Engineer: The target is a putative anti-sigma factor antagonist from Brachyspira, possibly one domain of it, and the binder is a nanobody.

Target: MAIEFNDAYISIVPEANLCSSEEIYRFANESEEAASIRMPIVILDLKNTKEINSAGIAKILKLYKNLQALKIKLYMMNLNADVEPILKNLLLTYLITKIESVKDLDL

Starting nanobody: EVQLLESGGGEVQPGGSLRLSCAASGFTVGARIMSWYRQAPGKQREWVSIIFPSGYTNYAESVKGRFTISRDNAKNTLYLQMSSLRAEDTAVYYCARPRPKAYSWSDPSYYGYWGQGTLVTVKP

Computed backbone of the complex, before any changes:
């Protein structure tokens, strides 16, 4: 895990699901670290996340609100088939723009 | 062609100060993540400090409060201001630029561009 660094954005890349207390605590800490760097773009890359529960969803919402307050744009990518419908039904795919590749960003 | 050239190393007494420079060519220093590393005799390369395009900086615990990373975009140069130097700071110091994807700033395998190094010796 779990934070990718580059010149234009920071990616948060959870190594596992967002279900257990340990997984969610680690995600929350990494989200705060990513925000503290103050890059203009943060990407939540869910390529390794096969399952998410309500506590994990709550932490994604907290990340979104924190970054929005800092005027940092949040994107997400690599939503698994089991995760995407959950996020879509909760309207998170409306709040957080899904991208197919970092190349979709005009960087 | 990306090139990094360190300078400013030398001998210094304990408690002294030095300013290291890393002149860059082939890219704009201010647009890149840049780090300083050091390697003491017989040891592995050790991360010292990092600066992001946003201006965010961070430091290894062993140098925090004594070293300052900075840059001058007009000169396209990265700096490391070192003060309160100790014998354990004796090392070859390198500036480095990470590859496009890096997962740890303290793992040298994520860095694709390195300077030749400049030697800092802190005399007993």

Where do they meet?

Analyst: At the target's N-terminal strand and following loop, Glu4 to Asp7, and at a helix end and loop around Ile37 to Met39. Numbering is sequential along each chain. All structures and binding outcomes here are computed, not measured.

Engineer: Call the best design so far the template. Does K101G make it less effective at binding?

Analyst: No, it is predicted to be more effective, and becomes the template. In CDR3, Lys101 rests against target Glu4, whereas glycine forms backbone hydrogen bonds with target Phe5 and Asn6. Its flexibility may let the loop align with the strand.

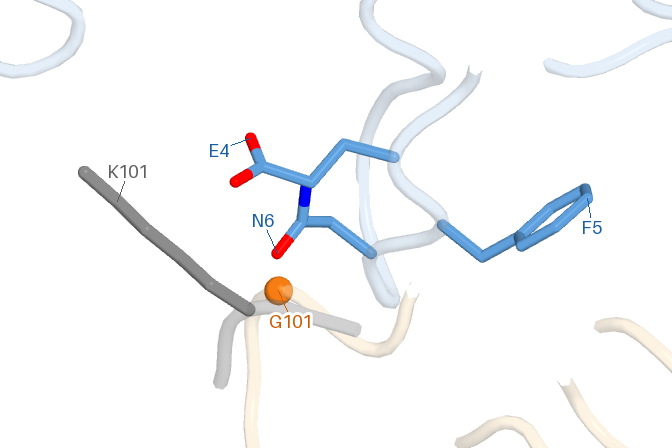
K101G beside target Glu4, Phe5 and Asn6, with the old side chain gray, the new residue orange and the target blue. Dashes in these pictures mark polar contacts in a single prediction; only those that persist from model to model count as bonds in the text.

Engineer: Is the candidate with A31S, R32Y and F52Y a better binder?

Analyst: No, a far poorer one in the prediction, with no reliable placement on the target. It gives up Arg32's salt bridge to target Asp7 and adds a hydroxyl to Phe52, which lies against target Phe5, Ile37 and Met39. The three effects cannot be separated.

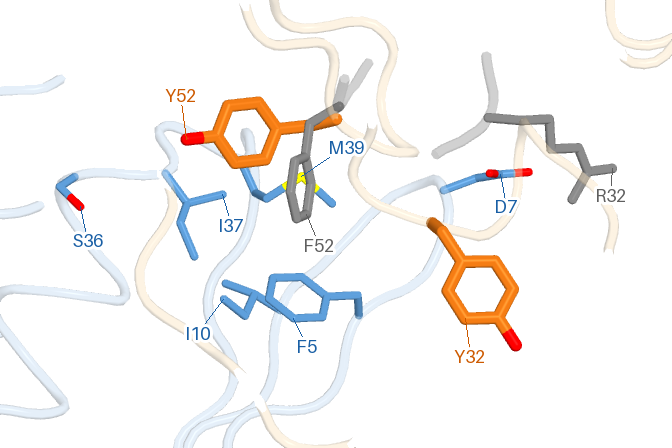
F52Y and R32Y near target Phe5, Asp7, Ile37 and Met39.

Engineer: Where does A31G land relative to the template?

Analyst: About level in predicted binding, so the template stays. Alanine and glycine both only graze target Asp7, suggesting this CDR1 methyl group contributes little.

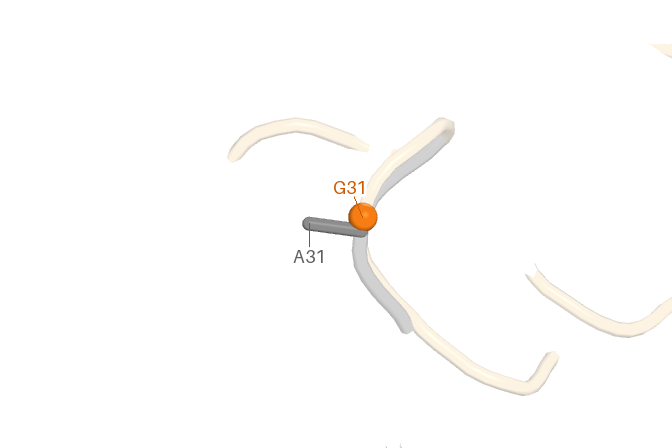
A31G, with no target residue near enough to draw.

Engineer: Would W105K bind any differently?

Analyst: Yes, more weakly, as modelled, and its placement is uncertain. Trp105 in CDR3 leans on target Phe5, and a flexible, charged lysine is probably a poor partner for that ring.

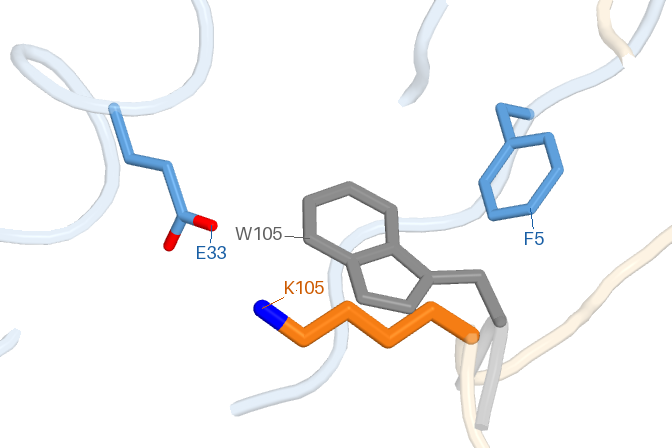
W105K with target Phe5 and Glu33.

Engineer: Do I33N, A102V and W105F together make the binder less effective?

Analyst: Yes, far less by prediction, with no dependable complex. In the template all three positions meet target Phe5, Ala102 through a backbone hydrogen bond. This candidate alone cannot show which substitution does the harm.

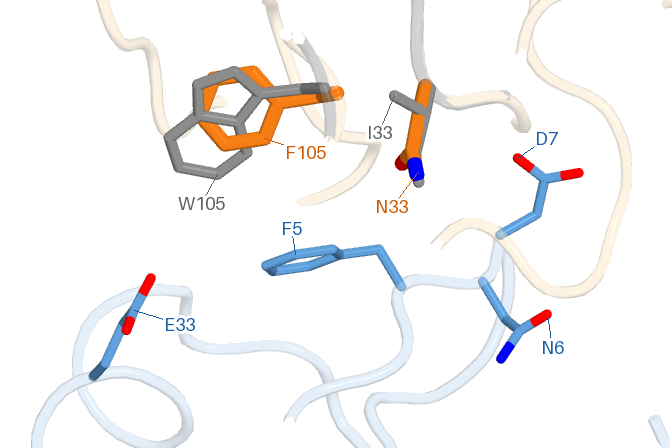
I33N and W105F overlaid on the template's pose, near target Phe5, Asn6, Asp7 and Glu33.

Engineer: Is the R32N version a better binder?

Analyst: No, it is expected to be far poorer, and finds no convincing fit. Asparagine is neutral and shorter than arginine, so the likely cost is CDR1's salt bridge to target Asp7.

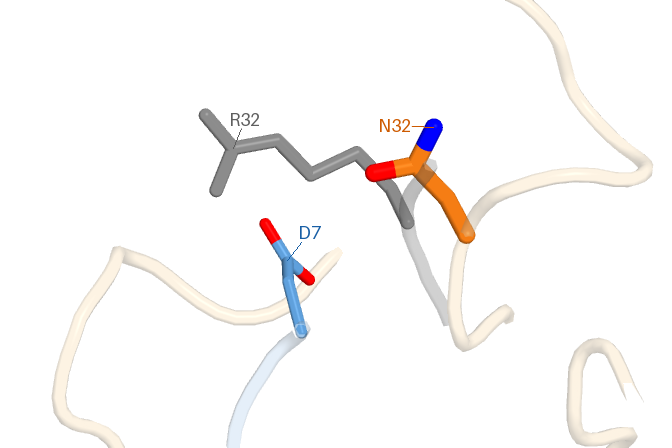
R32N with target Asp7.

Engineer: Where does the combination of A31R, Y56D and Y103F land?

Analyst: Far below the template in computed binding, without a trustworthy orientation. Binder Tyr56 normally covers target Ile37, and binder Tyr103 touches target Glu4. Aspartate may suit the greasy isoleucine badly, but the bulky new arginine or the hydroxyl lost at 103 could also matter.

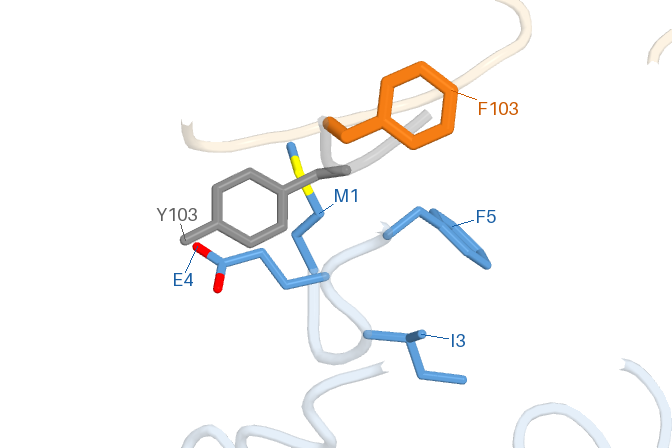
Y103F overlaid on the template's pose, near target Met1, Ile3, Glu4 and Phe5.

Engineer: Would R32L with Y56F change binding?

Analyst: Yes, predicted binding is far weaker, and the arrangement is unresolved. Leucine cannot form the salt bridge to target Asp7, which may be explanation enough. The effect of removing the binder's hydroxyl near target Ile37 is unknown.

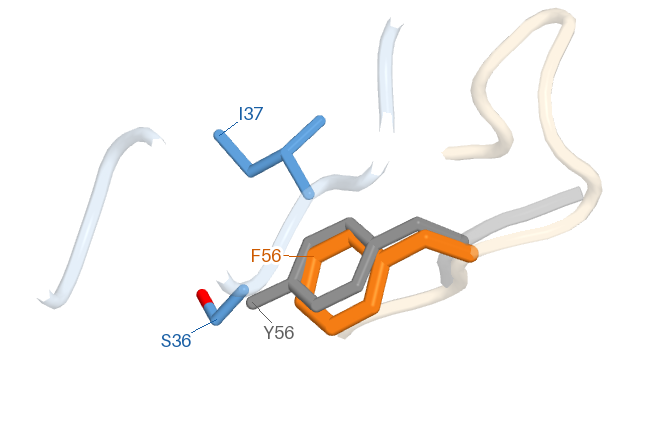
Y56F overlaid on the template's pose, near target Ser36 and Ile37.

Engineer: Do F52I, S54L and P100M render the binder less effective?

Analyst: Yes, far less as modelled, with no credible docking. In the template's CDR2, Phe52 covers a hydrophobic patch and Ser54 hydrogen-bonds to the backbone of target Ile37, which a leucine side chain cannot do. Binder Pro100 only brushes the target but may shape CDR3. Any of these could be responsible.

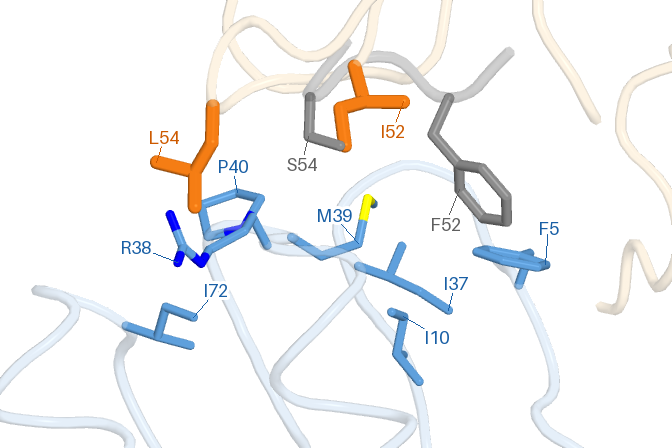
S54L and F52I near target Phe5, Ile37, Arg38 and Met39.

Engineer: Is the I33Y candidate better than the template?

Analyst: No, it is predicted to be far poorer and cannot be placed reliably. Binder Ile33 nestles against target Phe5 and Asn6 while its backbone bonds to target Asp7. Tyrosine may be too large for that space.

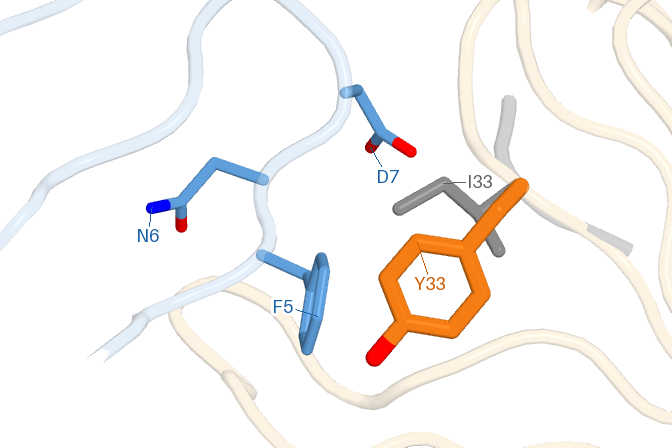
I33Y overlaid on the template's pose, near target Phe5, Asn6 and Asp7.

Engineer: Where does R32M fall?

Analyst: Far below the template in the prediction, with no settled fit. Methionine keeps much of arginine's length but no charge, suggesting that reach alone does not satisfy target Asp7.

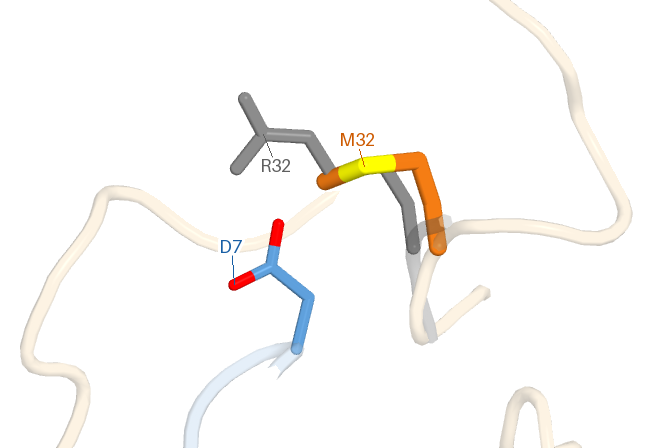
R32M with target Asp7.

Engineer: Would I33N on its own bind any differently?

Analyst: Yes, far more weakly by computation, with its position in doubt. Asparagine is close to isoleucine in size but polar, so it probably loses the hydrophobic contact with target Phe5. That could suffice to explain the earlier triple containing it.

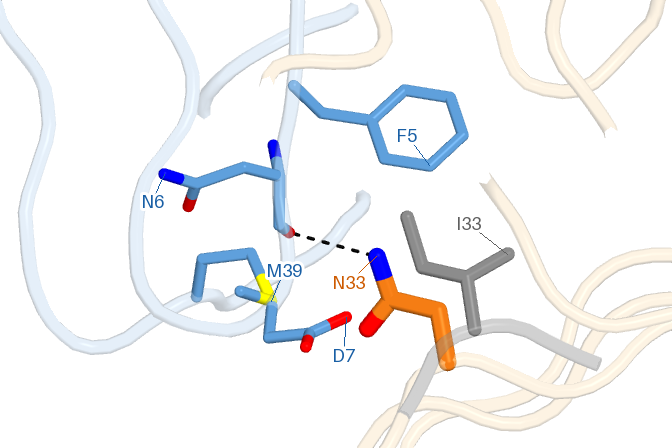
I33N with target Phe5, Asn6, Asp7 and Met39.

Engineer: Do G101T, A102F and Y103E make the binder less effective?

Analyst: No, predicted binding is far better, and this becomes the template. Binder Thr101 touches target Glu4 and hydrogen-bonds to target Asn6, though glycine's backbone bond to target Phe5 goes. Binder Phe102 keeps its position's backbone bond to that phenylalanine and now also presses against it. Binder Pro100 gains a backbone bond to target Asn6, and binder Ile33 shifts its packing from target Phe5 to Asp7. Binder Glu103 puts a like charge near target Glu4, so not every substitution necessarily helps.

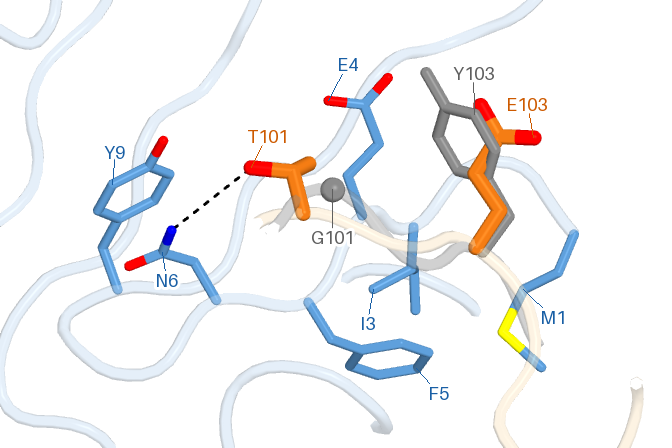
Y103E and G101T near target Glu4, Phe5 and Asn6.

Engineer: Is the F102A version a better binder than this template?

Analyst: No, it is modelled as far poorer. Alanine still bonds to and touches target Phe5, but Pro100's bond to target Asn6 and Ser54's contact with target Met39 disappear, and binder Ile33 shifts back. The large ring appears important, perhaps through broader packing that seats the loop.

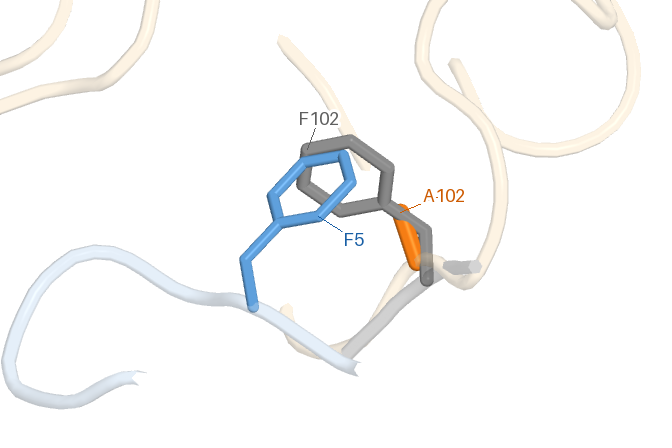
F102A with target Phe5.

Engineer: Where does F102I land?

Analyst: Below the template in predicted binding. Isoleucine retains the backbone bond and packing with target Phe5. Binder Ile33 and Glu103 gain contacts with target Phe5 and Glu4 respectively, while binder Tyr56 loses target Ser36. The contacts give no clear explanation, but aliphatic bulk may only partly replace a ring.

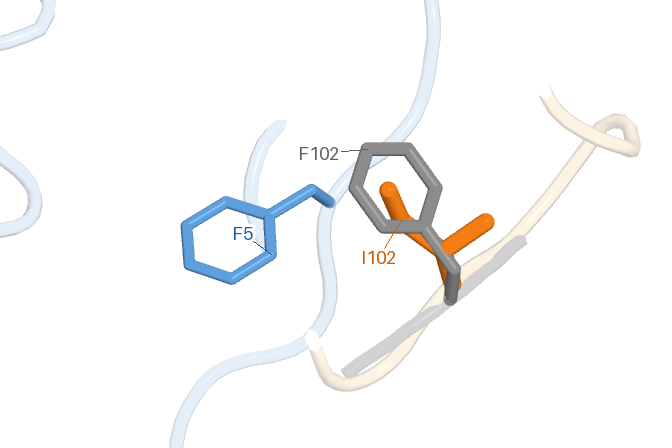
F102I with target Phe5.

Engineer: Would I33L, Y56L and S104T alter binding?

Analyst: Yes, it is expected to be far weaker, and no reliable complex emerges. The substitutions reshape the side chain beside target Asn6 and Asp7, remove the ring against target Ser36 and Ile37, and enlarge a serine that skims target Phe5. None can be blamed individually.

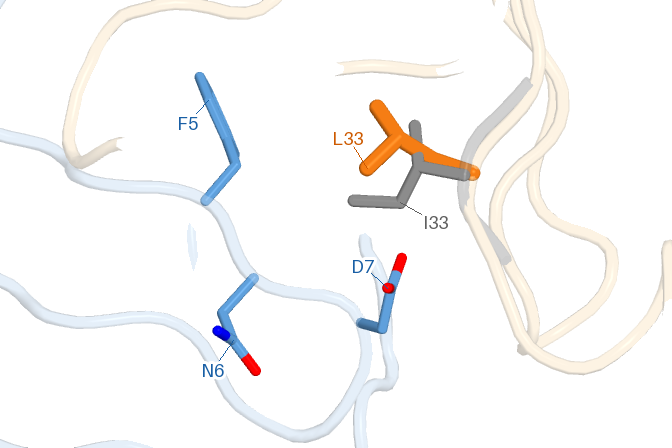
I33L overlaid on the template's pose, near target Phe5, Asn6 and Asp7.

Engineer: Do T101G and E103K leave the binder less effective?

Analyst: No, it is predicted to be more effective, and both are kept. Binder Gly101 recovers its backbone bonds with target Phe5 and Asn6, and binder Lys103 lies against target Glu4, replacing a like charge with an opposite one. Binder Ile33 regains target Phe5, while binder Pro100 loses its bond to target Asn6. Either substitution, or both, could supply the gain.

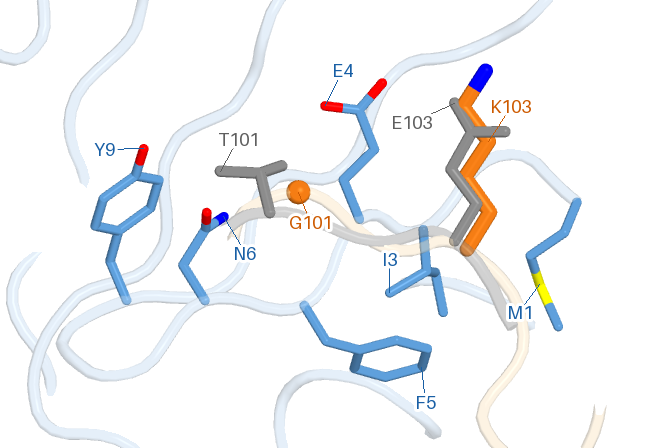
T101G and E103K near target Glu4, Phe5 and Asn6.

Engineer: Which design is best overall?

Analyst: The one differing from the start by K101G, A102F and Y103K. It has a confidently modelled interface and far better predicted binding than the start.

Its sequence: EVQLLESGGGEVQPGGSLRLSCAASGFTVGARIMSWYRQAPGKQREWVSIIFPSGYTNYAESVKGRFTISRDNAKNTLYLQMSSLRAEDTAVYYCARPRPGFKSWSDPSYYGYWGQGTLVTVKP

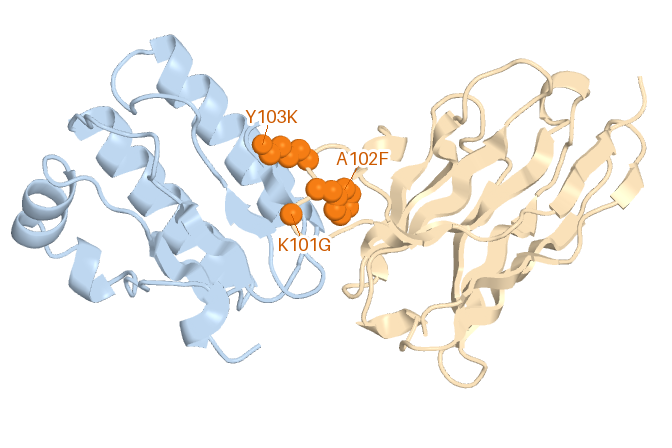
The final complex, with the target pale blue, the binder pale orange and side chains that differ from the start as orange spheres.

Engineer: What does this target want from a binder?

Analyst: The predictions favor a CDR3 that pairs backbone to backbone with the target strand, with an aromatic Phe102 against target Phe5. Flanking it, they favor flexible Gly101 together with Lys103 facing target Glu4. In CDR1, they favor positive Arg32 for target Asp7 and hydrophobic Ile33. CDR2 retains aromatic Phe52 and Tyr56 and hydrogen-bonding Ser54 around target Ile37 to Met39, although these are only varied in combinations.

The predictions argue against a neutral residue at binder position 32, a polar or oversized one at 33, a smaller one at 102 and, less certainly, an acid at 103. Lysine at 105 is also disfavored, though Trp105 is not among the final design's main contacts.